# Shaping a minibinder for a Tautonia STAS domain protein

This site on a STAS domain protein from Tautonia mixes oily side chains with hydroxyls, backbone polar groups and charges. A binder must cover the oily parts without stranding polar groups that give up their water. All structures and binding effects here are modelled, and none has been tested experimentally.

Target: MGVATPEHDAGLYRVVEHGDVVEAAILCRNLPEGLCEALIEQATTRGWSRLMIDCSEVYFLTSLGLGALIRLDRLLRPSGGRLRLFGLKPDLRELFEITRIDRVVQICESREQANSSTW

Starting binder, 69 residues: MSFIELFRREAEEALSLLRKARKRKNPAAAYLYESVLLHHARNFKRKTPSEEGLRFYDSVMERFERIRQ

Here is the predicted structure of the unmutated complex.
Amino acid sequence: MGVATPEHDAGLYRVVEHGDVVEAAILCRNLPEGLCEALIEQATTRGWSRLMIDCSEVYFLTSLGLGALIRLDRLLRPSGGRLRLFGLKPDLRELFEITRIDRVVQICESREQANSSTW
Amino acid sequence: MSFIELFRREAEEALSLLRKARKRKNPAAAYLYESVLLHHARNFKRKTPSEEGLRFYDSVMERFERIRQ
Repeated sequence: MGVATPEHDAGLYRVVEHGDVVEAAILCRNLPEGLCEALIEQATTRGWSRLMIDCSEVYFLTSLGLGALIRLDRLLRPSGGRLRLFGLKPDLRELFEITRIDRVVQICESREQANSSTW
Repeated sequence: MSFIELFRREAEEALSLLRKARKRKNPAAAYLYESVLLHHARNFKRKTPSEEGLRFYDSVMERFERIRQ
């Protein structure tokens, strides 16, 4: 259990499970790579498959953070799931487009699109 | 954390990762880290009004070009 990593308990993110869909909200403005690693750990230990992340509070994403999101999506695929992101600010959406990570991780226009699309 | 410090920390990390990717002959990783660095550098240059910021931008780009050689 992730009880030994205080970052995910220090108000850096919030998780709500809606049946077989998990919703994480990022609560910090500069997404630290440690937060992404904490989400990977929780996905592994809790067996998540369908994960959507609310990025509306995020203004900056590091190289390591981006790589960790890719690994998180990869972790979800064997159980038939995917990683979906929504709420990305325009500068960050451009980052995903330039790096072509939008071809790997699903970028959604809204929470409704992320939640309503067939998995 | 200030906008300059955010870029400084990311630039150092991206440059380190880029060096490692090139040493290991991993072109996919090199493309990724190069693209991330250039994105952040362009946004930093566009948004910083200070001469200090622009000089720092130039130093990052010089280091990047040395790695690309």

Each candidate is built on the best design so far and compared with it. Changed residues always belong to the binder, and their contact partners to the target.

## 1. L6I, E13L, N43R

L6 and E13, in helix 1, touch target N30 and L64 respectively; N43, in helix 2, grazes D91. Is this candidate a tighter or a looser binder?

Prediction: Looser. R43 gains a salt bridge to D91 and a hydrogen bond to Y59's backbone, I6 shifts to F60, and L13 keeps L64. However, binder L17 and V36 lose contacts with target leucines, which may outweigh the gains.

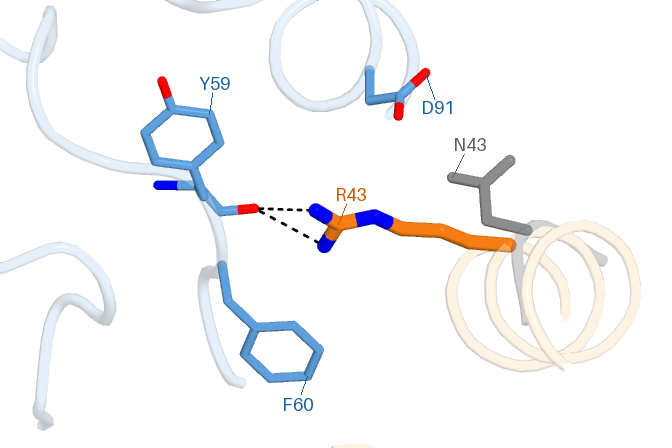
N43R beside target Y59, F60 and D91, with the old side chain gray, the new orange and target residues blue. Only one of the repeated predictions is pictured each time, with dashes for its possible hydrogen bonds; the text follows the consensus of the predictions, so the two can differ.

## 2. E10H

E10, in helix 1, lies against target F60 and T62 and hydrogen-bonds to S63's side chain and backbone. Does histidine bind more tightly or more loosely?

Prediction: Far more loosely, with no reliable bound arrangement. Histidine probably cannot reproduce the way a carboxylate accepts both hydrogen bonds.

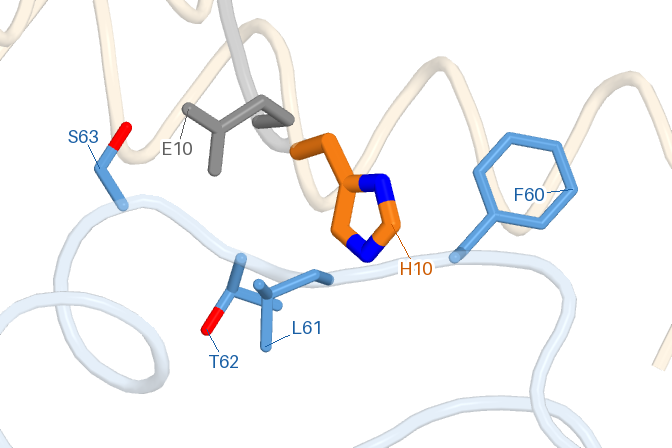
E10H beside target F60, T62 and S63.

## 3. E10F, H39E, K47R, P49D

E10 holds target S63. H39 bonds to D91's backbone and touches E94 and L95, K47 pairs with D91, and loop residue P49 has no lasting partner. How does binding compare?

Prediction: It is much weaker, and the complex is uncertain. Losing E10 could suffice, though E39 also brings negative charge toward target acids.

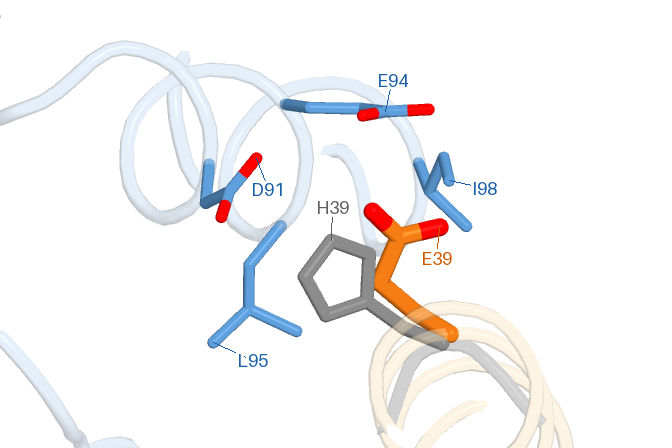
H39E, overlaid on the earlier pose, near target D91, E94 and L95.

## 4. F56L

F56, in helix 3, makes no steady contact with the target. Does leucine enhance binding?

Prediction: Yes, and F56L is carried forward. L56 also stays off the target, but binder F3 now meets target F60. The effect may be indirect, through the binder's own packing.

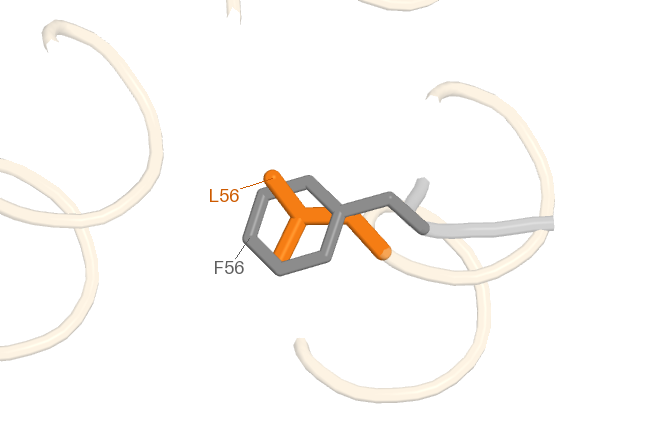
F56L, with no target residue near enough to draw.

## 5. A30I, L32F, N43V

In helix 2, A30 has no partner, L32 rests on target L66, T99 and I101, and N43 grazes D91. Which describes this candidate better, stronger or weaker?

Prediction: Stronger, and all three changes stay. F32 covers the same patch, V43 settles against D91, I30 remains unengaged, and binder R42 regains its bridge to E94. Fuller nonpolar packing may help, but no single change can be credited.

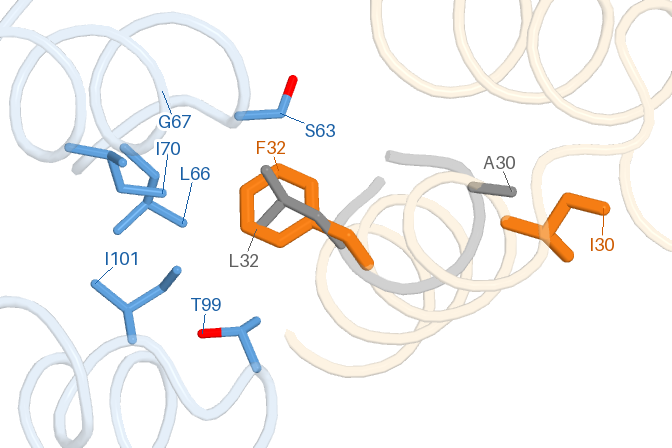
L32F and A30I, with target L66, T99 and I101.

## 6. L6D, E10D, E13T, A14V

Along helix 1, L6 touches target N30 and F60, E10 bonds to S63, E13 meets L64, and A14 brushes S63. What would you expect for binding?

Prediction: Probably weakening. D10 preserves both hydrogen bonds and D6 adds one to N30, while T13 and V14 keep their partners. Binder Y33 and S35 lose target S63 and T99, so the shorter acid may seat the binder differently.

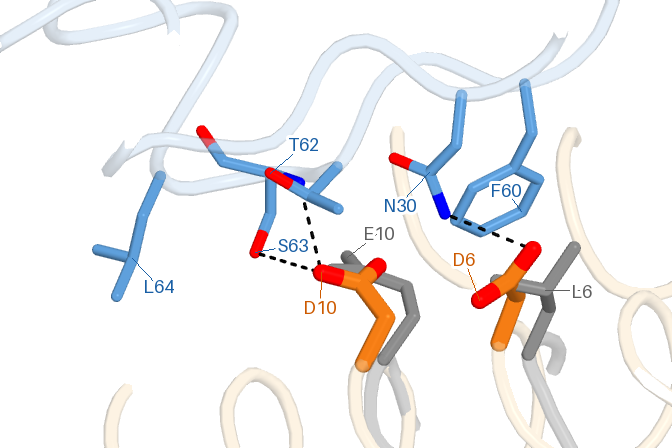
E10D and L6D near target N30, F60 and S63.

## 7. E62A

The binder's E62, in helix 3, has no lasting target contact. Is the alanine version tighter or looser?

Prediction: Neither, and it is not kept. A62 also lacks a partner, so this charge seems to matter little.

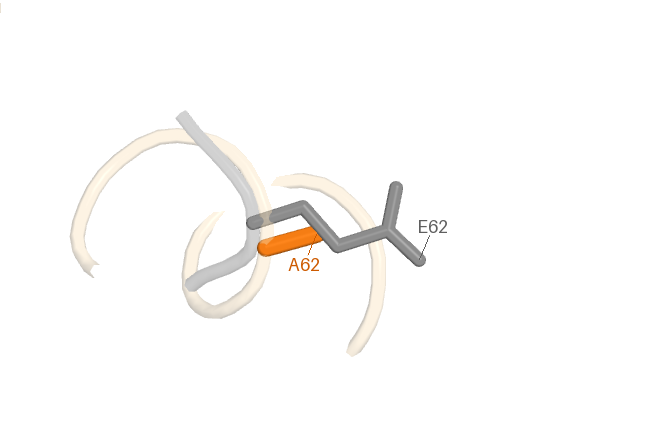
E62A, with no target residue close enough to show.

## 8. A14I, R42K, P49K

A14 brushes target S63, R42 pairs with E94, and P49 has no partner. Would this candidate hold more tightly or more loosely?

Prediction: About as well, and it is set aside. K42 preserves the salt bridge and K49 stays unengaged. I14 and binder F32 gain packing on S63 while binder E10 and S35 lose some packing, perhaps an even trade.

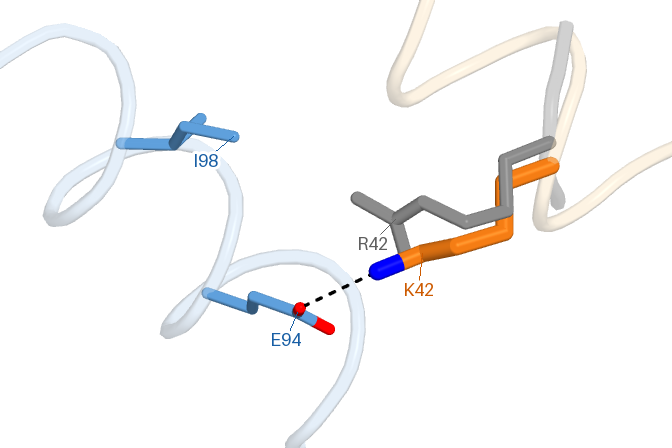
R42K beside target E94 and I98.

## 9. L6K, L17W, Y31H, S35K

L6 touches target N30 and F60, L17 meets L64, and S35 meets T99. Y31 lies on T99 and R100 and bonds to I98's backbone. How does this candidate bind?

Prediction: Much more weakly. K6 keeps its partners, but W17 only skims L64, H31 disengages, and K35 moves to I98. Poorer fit and lysines beside oily groups may share the blame.

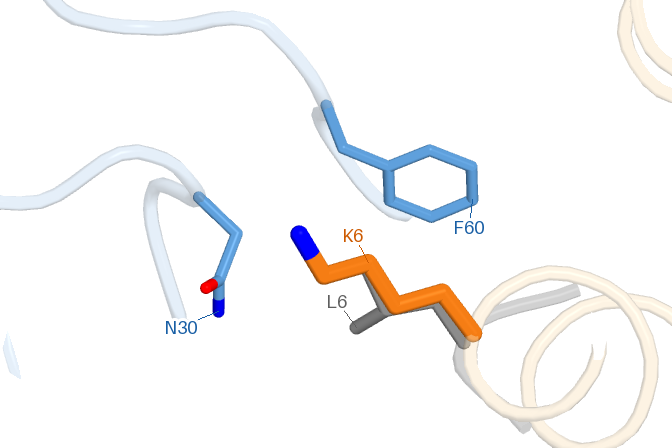
L6K beside target N30 and F60.

## 10. E13D

E13 rests against target L64. Does shortening it enhance binding?

Prediction: No, binding is about the same, and E13 stays. D13 only skims S63 and L64, while binder V36 gains target L66. Close packing at position 13 seems dispensable.

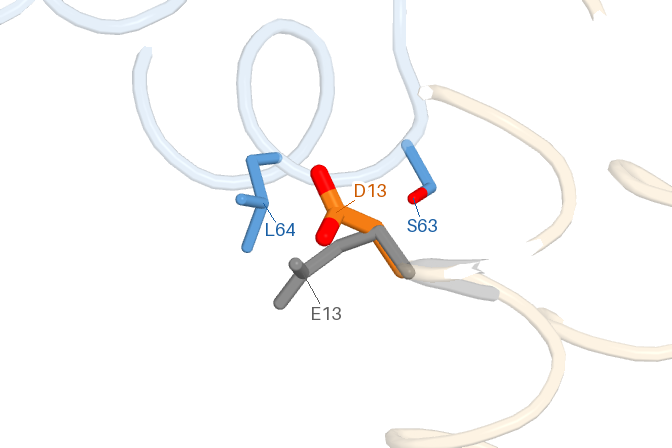
E13D near target S63 and L64.

## 11. Y31E

Y31 covers target T99 and R100 and bonds to I98's backbone. Does glutamate make a stronger binder or a weaker one?

Prediction: Neither, and the change is dropped. E31 has no steady partner, binder S35 loses T99, and V36 gains L66. Tyrosine's contacts apparently contribute less than their appearance suggests.

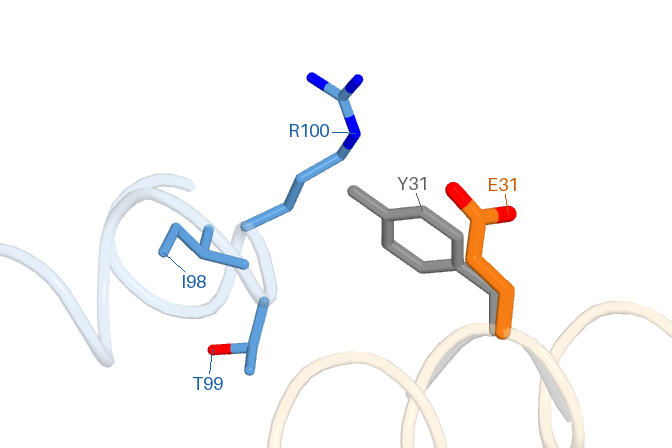
Y31E near target I98, T99 and R100.

## 12. L6H, F32Q, S35H

L6 touches target N30 and F60, F32 covers L66, T99 and I101, and S35 meets T99. What should happen to binding?

Prediction: It probably weakens greatly. H6 merely grazes N30, Q32 retains only I101, and H35 touches I98 and T99. Binder E13 gains backbone hydrogen bonds to S63 and L64, which seemingly cannot repay lost oily contacts, including binder F3 on F60 and V36 on L95.

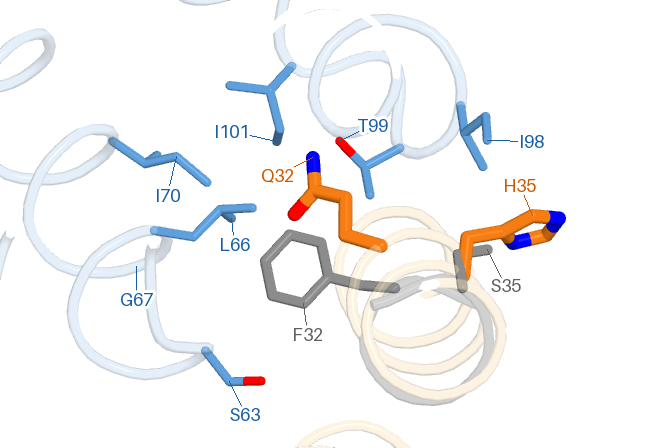
F32Q and S35H near target L66, I98, T99 and I101.

## 13. E10Q, E13M, A14L, Y31R

E10 bonds to target S63, E13 meets L64, A14 brushes S63, and Y31 spans I98 to R100. Tighter or looser?

Prediction: Far looser, with no dependable placement. Glutamine keeps glutamate's shape without its charge, which may matter at S63, though the other changes cloud that reading.

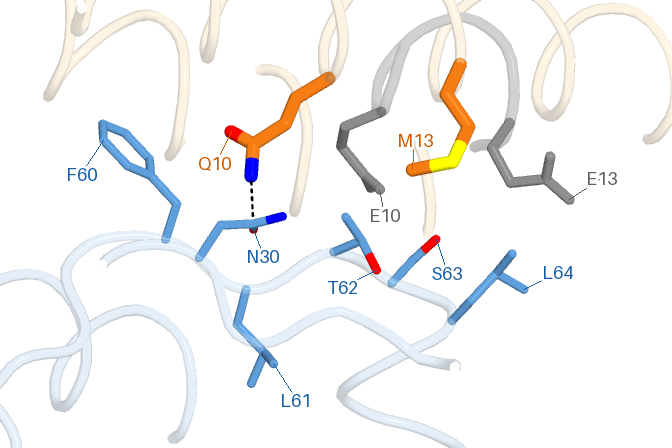
E10Q and E13M near target T62, S63 and L64.

## 14. F3Y, N26D, Y31F, R42K

F3 touches target F60, loop residue N26 has no partner, Y31 spans I98 to R100, and R42 pairs with E94. Will this candidate bind more tightly or more loosely?

Prediction: More tightly, and all four changes are kept. Y3 and K42 retain their partners, and D26 has none. F31 stays on T99 and R100 without the hydrogen bond to I98. These contacts do not explain the gain.

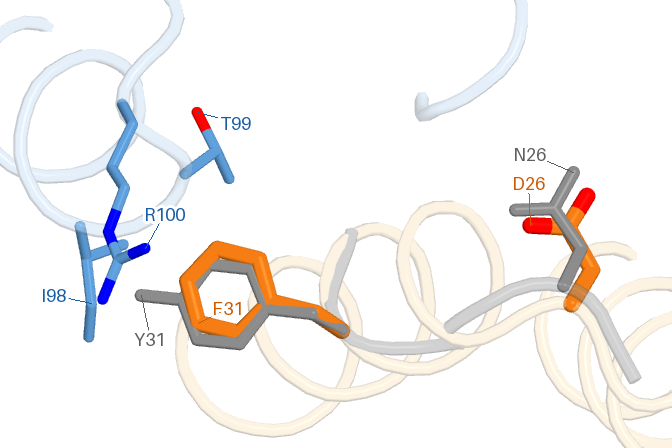
Y31F and N26D, with target I98, T99 and R100.

## 15. E10P, V36F, R46H

E10 bonds to target S63, V36 sits between S63 and L95, and R46 pairs with D91. How does binding compare?

Prediction: It is far weaker, and no convincing complex forms. Proline removes the carboxylate and may bend helix 1, phenylalanine may crowd its space, and histidine is usually uncharged.

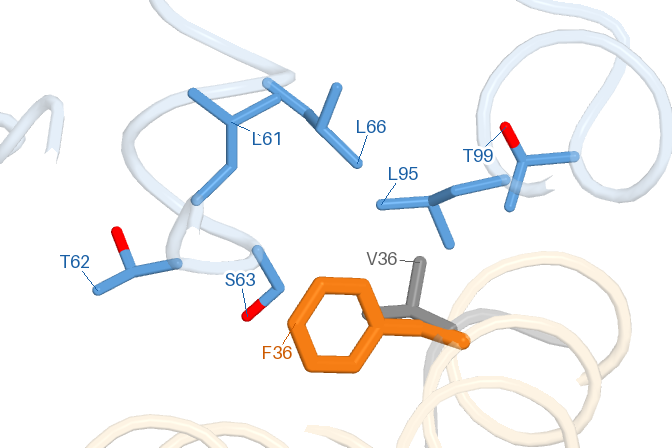
V36F among target S63, L66 and L95.

## 16. F7M, V36K, K47E

F7 grazes target F60, V36 touches S63 and L95, and K47 pairs with D91. Do these changes enhance binding?

Prediction: No, they sharply reduce it, leaving the placement uncertain. K36 could bury a charge, and E47 could repel D91.

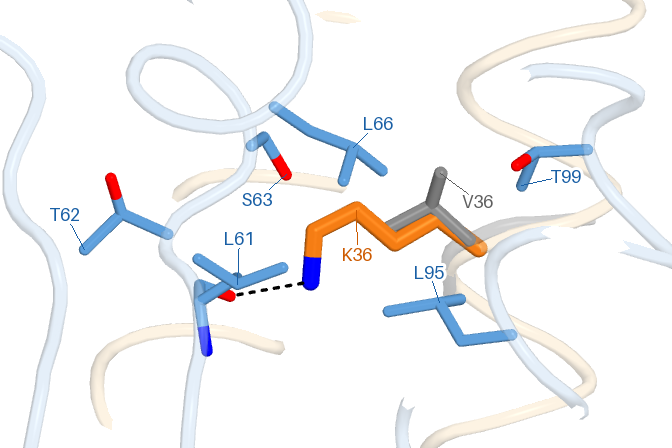
V36K among target S63, L66 and L95.

## 17. F32Q

F32 packs against target S63, L66, T99 and I101. Is this candidate stronger or weaker?

Prediction: Weaker. Q32 only skims L66, I70, T99 and I101, and binder Y33 loses S63. This lone change suggests that a polar amide is a poor substitute for the ring on this largely oily patch.

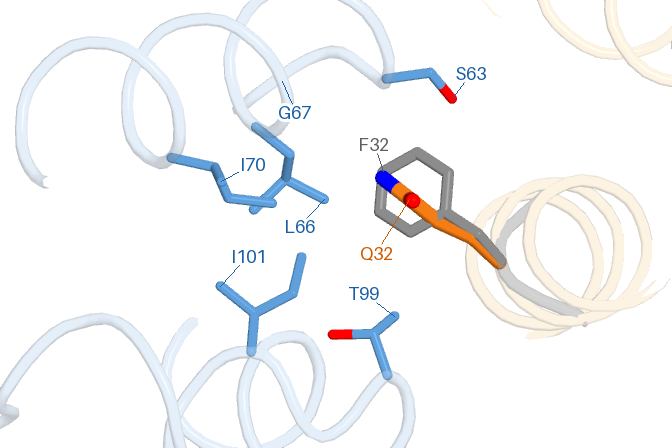
F32Q near target L66, I70, T99 and I101.

## 18. L6E, F7L, F31D, K42Y

L6 touches target N30 and F60, F7 grazes F60, F31 covers T99 and R100, and K42 pairs with E94. What would you expect these changes to do?

Prediction: Probably weaken binding greatly; no trustworthy arrangement emerges. Losing the salt bridge and placing an acid beside F60 are plausible causes. Since glutamate is tolerated at position 31, D31 is a less obvious culprit.

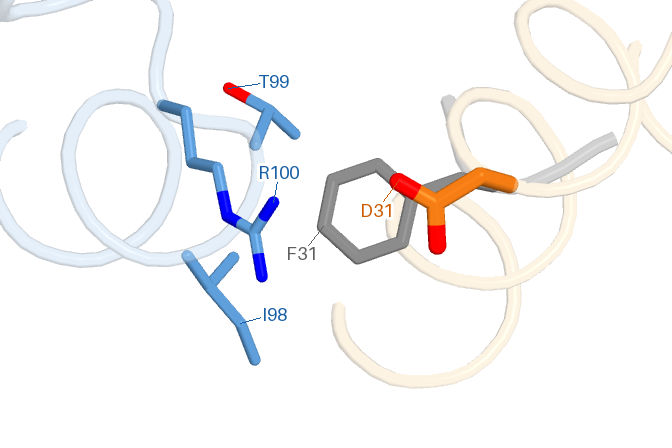
F31D, overlaid on the earlier pose, near target T99 and R100.

## What this target wants

The best design is candidate 14, combining F3Y, N26D, A30I, Y31F, L32F, R42K, N43V and F56L. It has a confidently modelled interface and is predicted to bind far better than the start.

Final binder: MSYIELFRREAEEALSLLRKARKRKDPAAIFFYESVLLHHAKVFKRKTPSEEGLRLYDSVMERFERIRQ

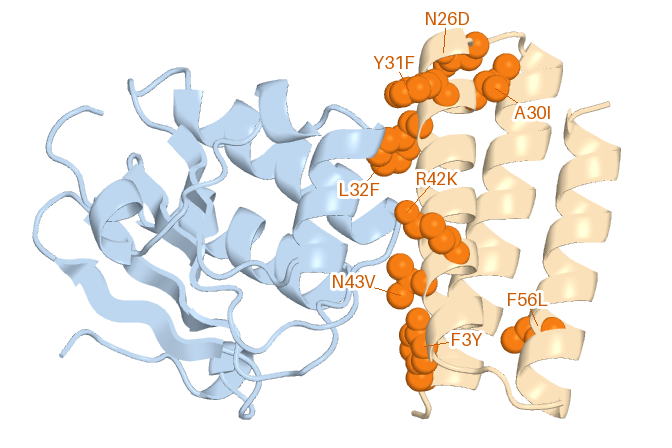
The final complex, with the target pale blue, the binder pale orange and changed side chains as orange spheres.

The predictions favor glutamate at binder position 10, accepting hydrogen bonds from target S63, and a large nonpolar side chain at 32, over L66, T99 and I101. On evidence from combined changes only, they also favor compact valine at 36 against L95, leucines at 6 and 17 against F60 and L64, and positive charges at 42, 46 and 47 facing E94 and D91. Binder H39 and H40 bond to the target backbone, though neither is tested alone.

Positions 13, 31 and 62 each tolerate a substitution. The predictions argue against removing the carboxylate at 10, making 32 polar, putting bulk or charge at 36, or trading oily packing for extra hydrogen bonds.